Our target was a response regulator receiver domain-containing protein from Parapedobacter luteus, possibly just one domain of it.

Here is the target sequence: MNMSTKKTVVVLEDDVAIGELLEYLLTEENIEVKLFDRAVPFEREMEQLHADLYLLDIMLPDGDGYEICCKLRKREKTSHTPILLISAHFENIQNGCNAEGFIKKPFHIDELMNHVKRQLQ

We began from this 72-residue minibinder: QQNNKAAAEYILARIKAYHPILLRLFARLAGASPDEITVESFDKKTKIATIKAKDQTLKLKLDANGKFRVAQ

Co-folded model of the target and the binder:
Amino acid sequence: MNMSTKKTVVVLEDDVAIGELLEYLLTEENIEVKLFDRAVPFEREMEQLHADLYLLDIMLPDGDGYEICCKLRKREKTSHTPILLISAHFENIQNGCNAEGFIKKPFHIDELMNHVKRQLQ
Amino acid sequence: QQNNKAAAEYILARIKAYHPILLRLFARLAGASPDEITVESFDKKTKIATIKAKDQTLKLKLDANGKFRVAQ
Repeated sequence: MNMSTKKTVVVLEDDVAIGELLEYLLTEENIEVKLFDRAVPFEREMEQLHADLYLLDIMLPDGDGYEICCKLRKREKTSHTPILLISAHFENIQNGCNAEGFIKKPFHIDELMNHVKRQLQ
Repeated sequence: QQNNKAAAEYILARIKAYHPILLRLFARLAGASPDEITVESFDKKTKIATIKAKDQTLKLKLDANGKFRVAQ
């Protein structure tokens, strides 16, 4: 019936060019993207958002993507949704909130897209 | 060698015609200028071009209509 049941990826990334690149790449794979460049607006909407995957930059001007990951894990509606964290400081990351993976910045496009596709199926 | 260079320049020009915004963003991700984008390879059997800027690569497939599309 619905031949275009798209997966939805929510992206929280403050670098406008990186966010636009991710949206471009994911849309080419027939994935719906909801892009946020700030943590506070994202957190205001997160209860009403649908996502099949979250891509969260850890370092945000107005927040911490790791803390957001923990908040998503505490909420029943989002606690089982896959989360990939993006970080420039890969070697110091603790996975206390059970993110499904970590992506180092600067990331390789093939690596990131493989992580996304693995989490979406 | 000269034929490969001309083919690479042709492929890159075709990709730029269809995806100018993508190439700017790709170069930005790589920390490069758009002038530094090259075609690393083109596989005639799979129709997949690999473009490169510094340590970043992106694959595009040539479709039946002669347009390059992002590929995985």

The site was mostly helical, including target residues A17, E20, L21, Y24 and E28 along one stretch and I109, D110 and M113 along another, beside a loop carrying F107 and H108. The binder met it with its second helix, two strands and nearby loops. All structures and binding outcomes here came from computed models of the complex, with nothing measured. Each design was made from the running best, initially the starting binder, and compared with it.

## Design 1: F26G and L29A

Together, F26G and L29A scored far below the start. On the binder's second helix, F26 had rested against target I109, and L29 against target L21, F107 and I109. The variant could not be placed reliably. Shrinking both side chains probably emptied a hydrophobic contact, though we cannot divide the blame.

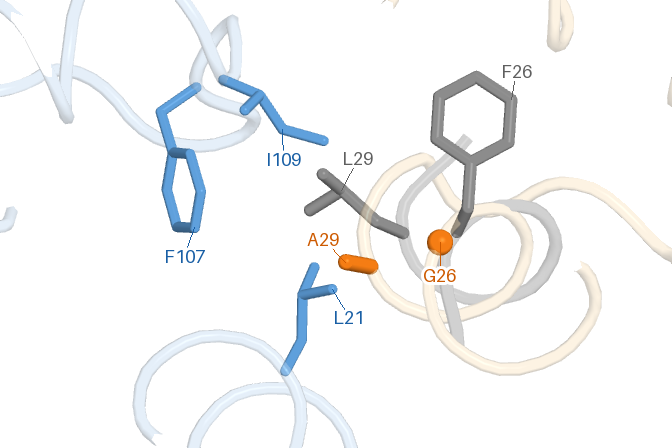
L29A and F26G overlaid on the earlier pose, with old side chains gray, new ones orange, and target L21, F107 and I109 blue. Here and below, any dashes link polar atoms that lie close in one sampled model; some don't hold up in repeat predictions, and the text doesn't count them.

## Design 2: L22Y and V70T

The pair L22Y and V70T was predicted to be very harmful. The binder's helical L22 had leaned on target Y24, and V70, in the fourth strand, on target E28. No dependable pose emerged, so either tyrosine's bulk or threonine's polarity might have been responsible.

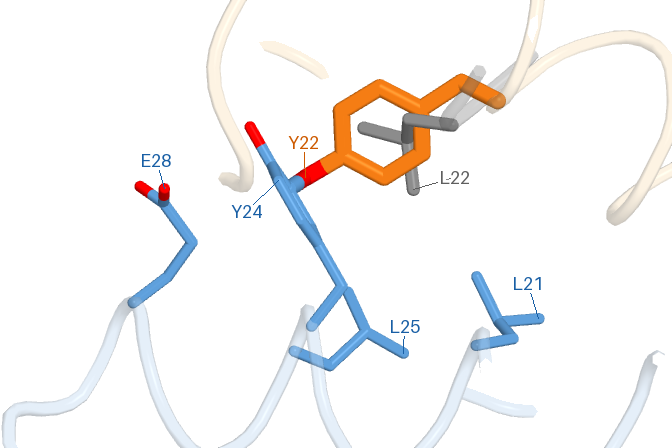
L22Y beside target L21, Y24, L25 and E28.

## Design 3: D55E and A71M

With the loop mutations D55E and A71M, the design scored about level with the start. Binder residue 55 kept its backbone hydrogen bond with target H108, while residue 71 went from grazing target E29 to a backbone hydrogen bond with target K117. Packing grew around target Y24 and H108, but binder Q72 lost target M113. Perhaps these changes cancelled; neither mutation was kept.

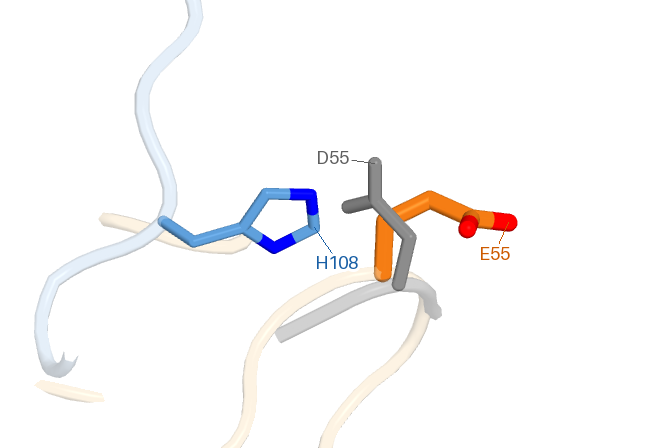
D55E beside target H108.

## Design 4: A71K

On its own, A71K was predicted to be harmless, with no real gain. Like alanine, the lysine only brushed target E29, so the opposite charges yielded no salt bridge. The start remained the running best.

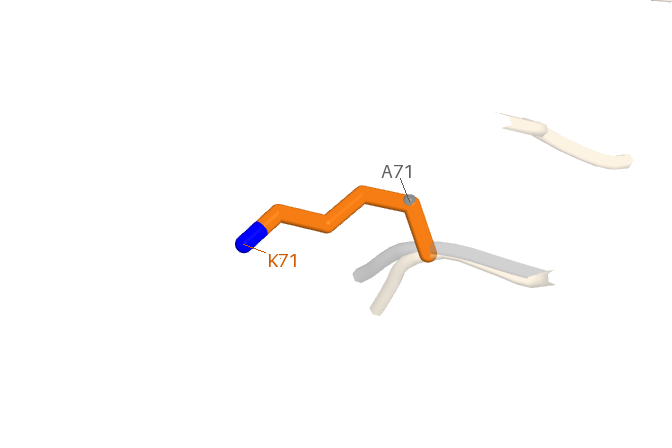
A71K, with no target residue near enough to draw.

## Design 5: L25K and K45E

Next came L25K with K45E, which scored far below the running best. Binder L25 had sat against target A17, E20 and L21, whereas the binder's loop residue K45 had no consistent partner. The new complex was too uncertain to interpret. A charge in that packed helical position is a plausible cause, but it was not isolated.

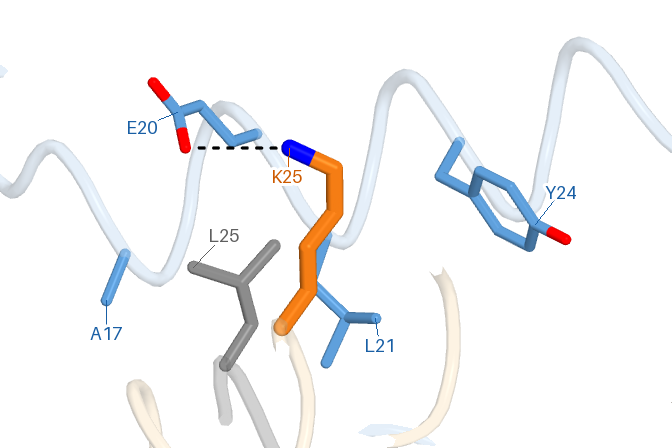
L25K near target A17, E20, L21 and Y24.

## Design 6: L29K and Q56Y

Combining L29K and Q56Y was predicted to be strongly harmful. Binder L29 had covered target L21, F107 and I109, and Q56, on the binder's third strand, had hydrogen-bonded to the target's F107 backbone. Without a trustworthy pose, we can only infer that lysine suited the greasy patch poorly, or that tyrosine could not replace the amide.

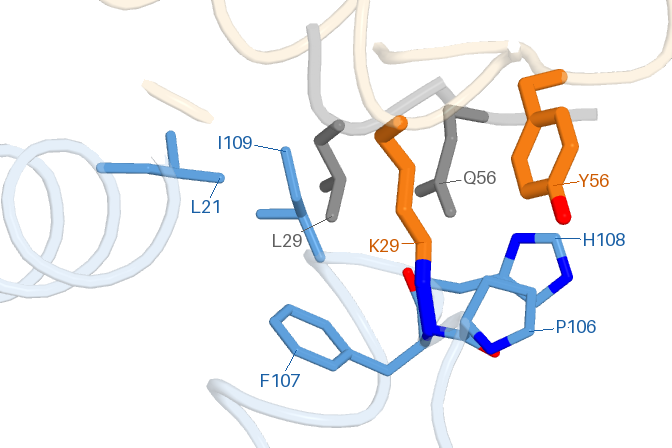
L29K and Q56Y around target L21, F107, H108 and I109.

## Design 7: F68W and Q72Y

The design carrying F68W and Q72Y scored far above the start. At the binder's end, Q72 had touched target M113; tyrosine spread across target E29, D110 and M113. Binder I21 also gained target Y24, while binder L25 lost target A17 and binder V70 lost target E28.

The broad tyrosine ring offers a tempting explanation, since binder position 68 had no stable target contact before or after. Still, tryptophan could have acted through the fold. Both mutations entered the running best.

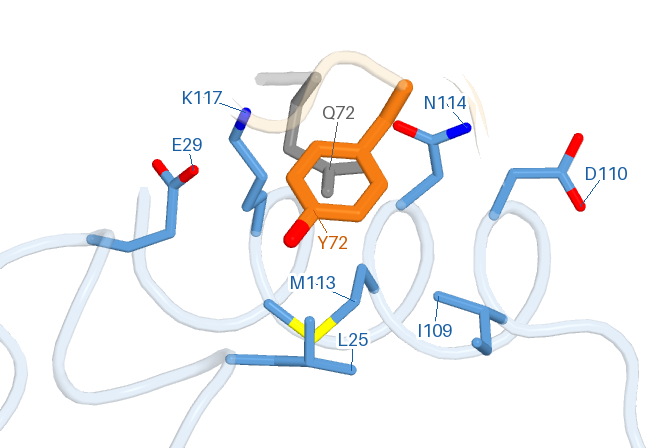
Q72Y among target E29, D110, M113, N114 and K117.

## Design 8: R28L

R28L scored below the new running best. Leucine preserved this helical position's contact with target A17, but binder Y72 lost target D110. Arginine may have better suited the acidic surroundings of target A17, although the local contacts did not explain the drop.

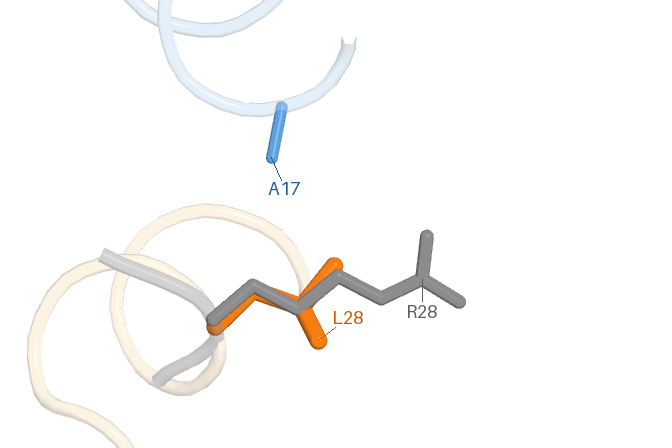
R28L beside target A17.

## Design 9: L25F

The single mutation L25F was predicted to be very harmful. The binder's leucine had fitted against target E20 and L21, and with phenylalanine there was no credible placement. Both are hydrophobic, which suggests that size and shape mattered here.

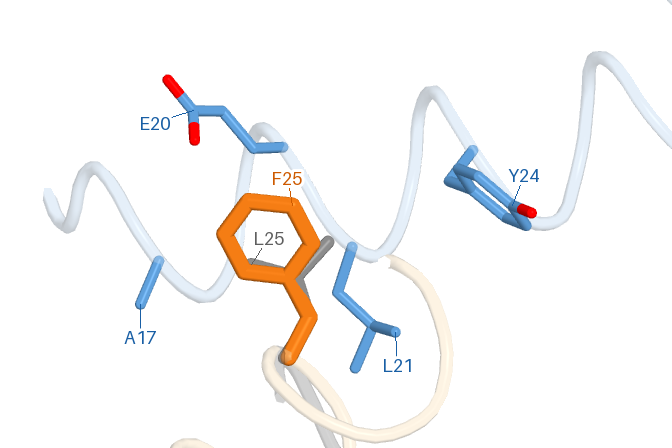
L25F near target A17, E20, L21 and Y24.

## Design 10: Q56R and Y72Q

Q56R, paired with the reversal Y72Q, scored far below the running best. This replaced both the glutamine bonded to the target's F107 backbone and the ring lying across target E29, D110 and M113. The binder's position became uncertain, and either loss could have contributed.

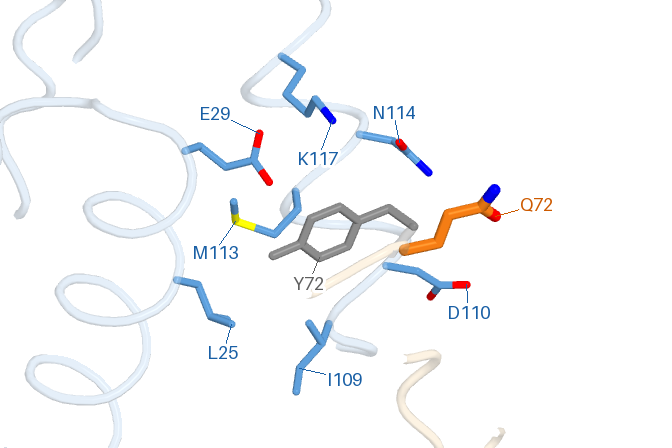
Y72Q overlaid on the earlier pose, near target E29, D110, M113 and K117.

## Design 11: H19G and L58M

For H19G with L58M, the prediction was severely harmful. The binder's loop residue H19 had hydrogen-bonded to target Y24, and its strand residue L58 had pressed against target I109. No reliable arrangement was found. Glycine may have loosened the loop, or flexible methionine may have fitted less snugly than leucine.

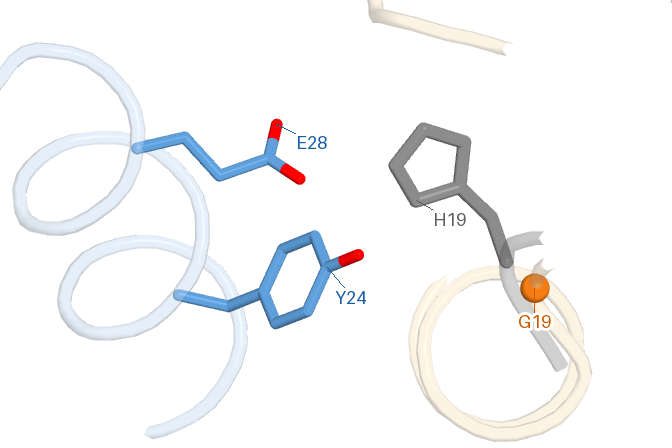
H19G beside target Y24 and E28.

## Design 12: R28D and Q56N

R28D and Q56N together scored far below the running best. Binder R28 had contacted target A17, and binder Q56 the target's F107 backbone; afterwards the docking was unresolved. Aspartate may have been repelled by nearby target acids, while asparagine, one carbon shorter than glutamine, may have lacked the reach.

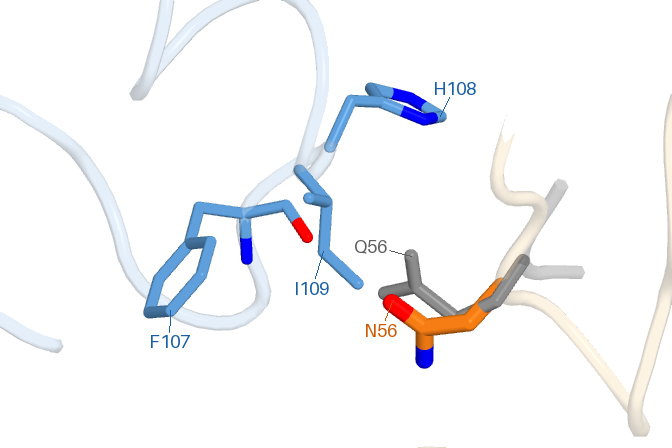
Q56N near target F107, H108 and I109.

## Design 13: L29Y

L29Y alone was predicted to be helpful. Tyrosine retained leucine's contacts with target L21, F107 and I109, reached target I18, and hydrogen-bonded to the target's F107 backbone. Along the same helix, binder L25 gained target Y24, and binder R28 formed a salt bridge with target E20.

Alanine and lysine here, each with a second mutation, had fared badly. Tyrosine apparently suited the patch by covering more hydrophobic surface while offering the backbone a polar tip. It joined the running best.

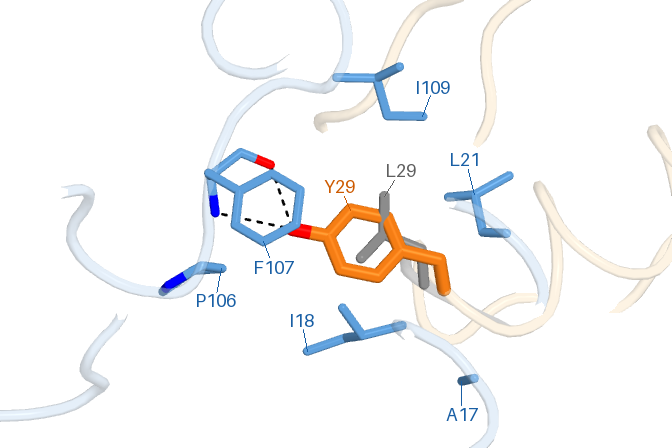
L29Y among target I18, L21, F107 and I109.

## Design 14: L25F and V70I

With L25F and V70I, the design scored far below the running best. Phenylalanine touched the same target residues as leucine: E20, L21 and Y24. But binder residue 70 moved from the target's L25 to its L21, F107 and I109, bonding backbone to backbone with F107. Such a shift suggests that the binder had been repositioned.

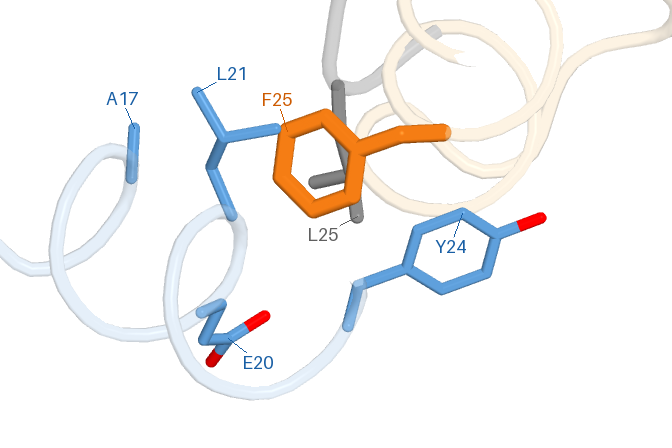
L25F, from the double mutant, near target A17, E20, L21 and Y24.

## Design 15: L25F

Without V70I, L25F was still predicted to be harmful, though less so. Its target partners remained E20, L21 and Y24, yet the binder sat differently. Phenylalanine alone had now lost in two backgrounds, perhaps because the rigid ring could not fit leucine's space without displacing the helix.

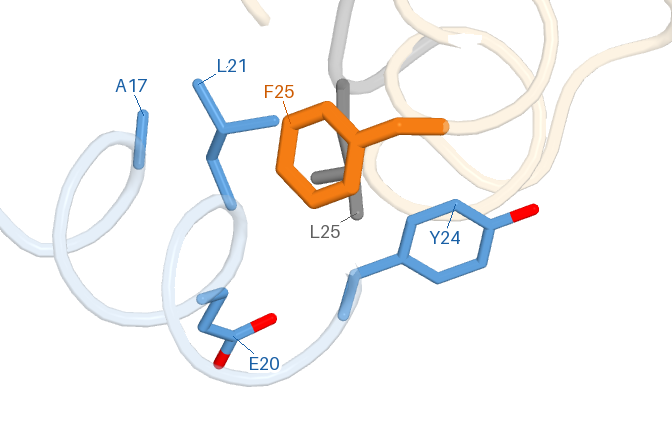
L25F alone beside target A17, E20, L21 and Y24.

## Design 16: L25K and Y72M

The combination of L25K and Y72M scored far below the running best. Binder L25 had lain against target E20, L21 and Y24, and binder Y72 against target E29, D110 and M113. The model gave no convincing complex, possibly because one packed position took on a charge while the other lost its ring.

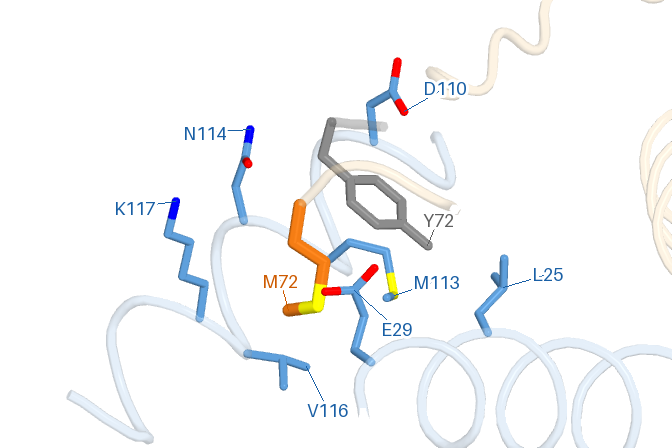
Y72M near target E29, D110, M113 and K117.

## Design 17: I21K and T57R

I21K with T57R scored above the running best. On the binder's helix, lysine kept isoleucine's contact with target Y24. On its third strand, threonine had skimmed target I109, and arginine only skimmed I109 and D110. Elsewhere, binder H19, L22 and Q56 gained packing with target E28, L25 and H108, respectively, while binder Y72 stopped packing against target E29.

Added positive charge may have complemented this acidic site, although neither new residue formed a salt bridge and neither was tested alone. Both were carried forward.

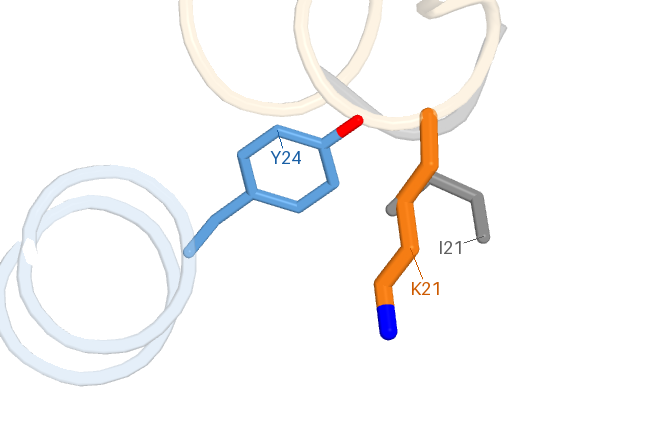
I21K beside target Y24.

## Design 18: Y18E and Y72Q

Together, Y18E and Y72Q were predicted to be harmful. In the binder's first helix, Y18 had grazed target Y24, and glutamate had no lasting contact. Binder Q72 kept the backbone hydrogen bonds with target E29 and K117 and lay against target M113 and K117, but lacked tyrosine's packing with target D110 and N114.

Binder H19 also lost target E28, binder L25 lost target Y24, and binder R28 lost its salt bridge. The missing rings or the added negative charge could explain the decline. Neither mutation was kept.

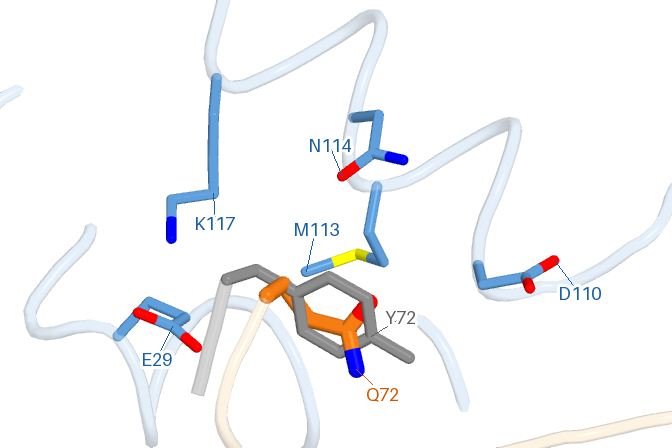
Y72Q among target E29, D110, M113, N114 and K117.

## What this target wants

The overall best was design 17, carrying I21K, L29Y, T57R, F68W and Q72Y. It scored far above the start, and its interface was predicted with confidence.

Here is its sequence: QQNNKAAAEYILARIKAYHPKLLRLFARYAGASPDEITVESFDKKTKIATIKAKDQRLKLKLDANGKWRVAY

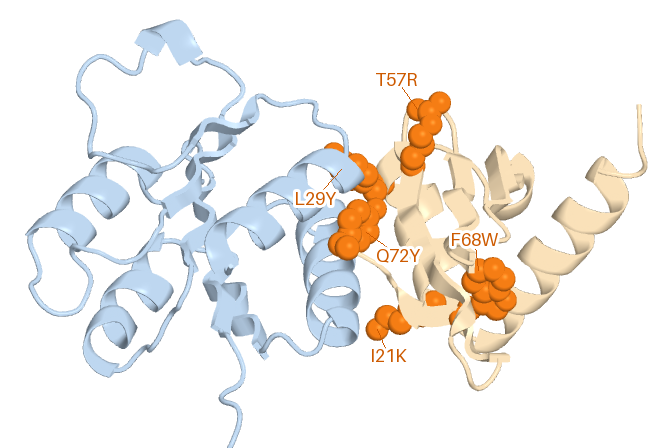
The whole final complex, with the target pale blue, the binder pale orange, and side chains changed from the start as orange spheres.

So what did the predictions favor? On the binder's second helix, they favored tyrosine at 29, covering target I18, L21, F107 and I109 while bonding to the F107 backbone. Leucine suited binder position 25, against target E20, L21 and Y24, and arginine suited 28, beside target E20. At the binder's end, they favored tyrosine at 72 over target D110, M113 and N114, introduced alongside tryptophan at 68. Positive charges at binder positions 21 and 57 were favored as a pair.

Around these, the modelled interface relied on binder H19, D55 and Q56 for hydrogen bonds to target Y24 and the F107 to I109 segment, and on binder L22, L58 and V70 for aliphatic packing around target L25. These binder positions were changed only in pairs, so their individual needs remained less certain.

The clearest things to avoid were phenylalanine at binder position 25 and leucine at 28. With the caution that paired mutations require, the predictions also argued against lysine at 25 or 29, aspartate at 28, replacing glutamine at 56, losing the ring at 72, and shrinking the hydrophobic side chains at 26 and 29.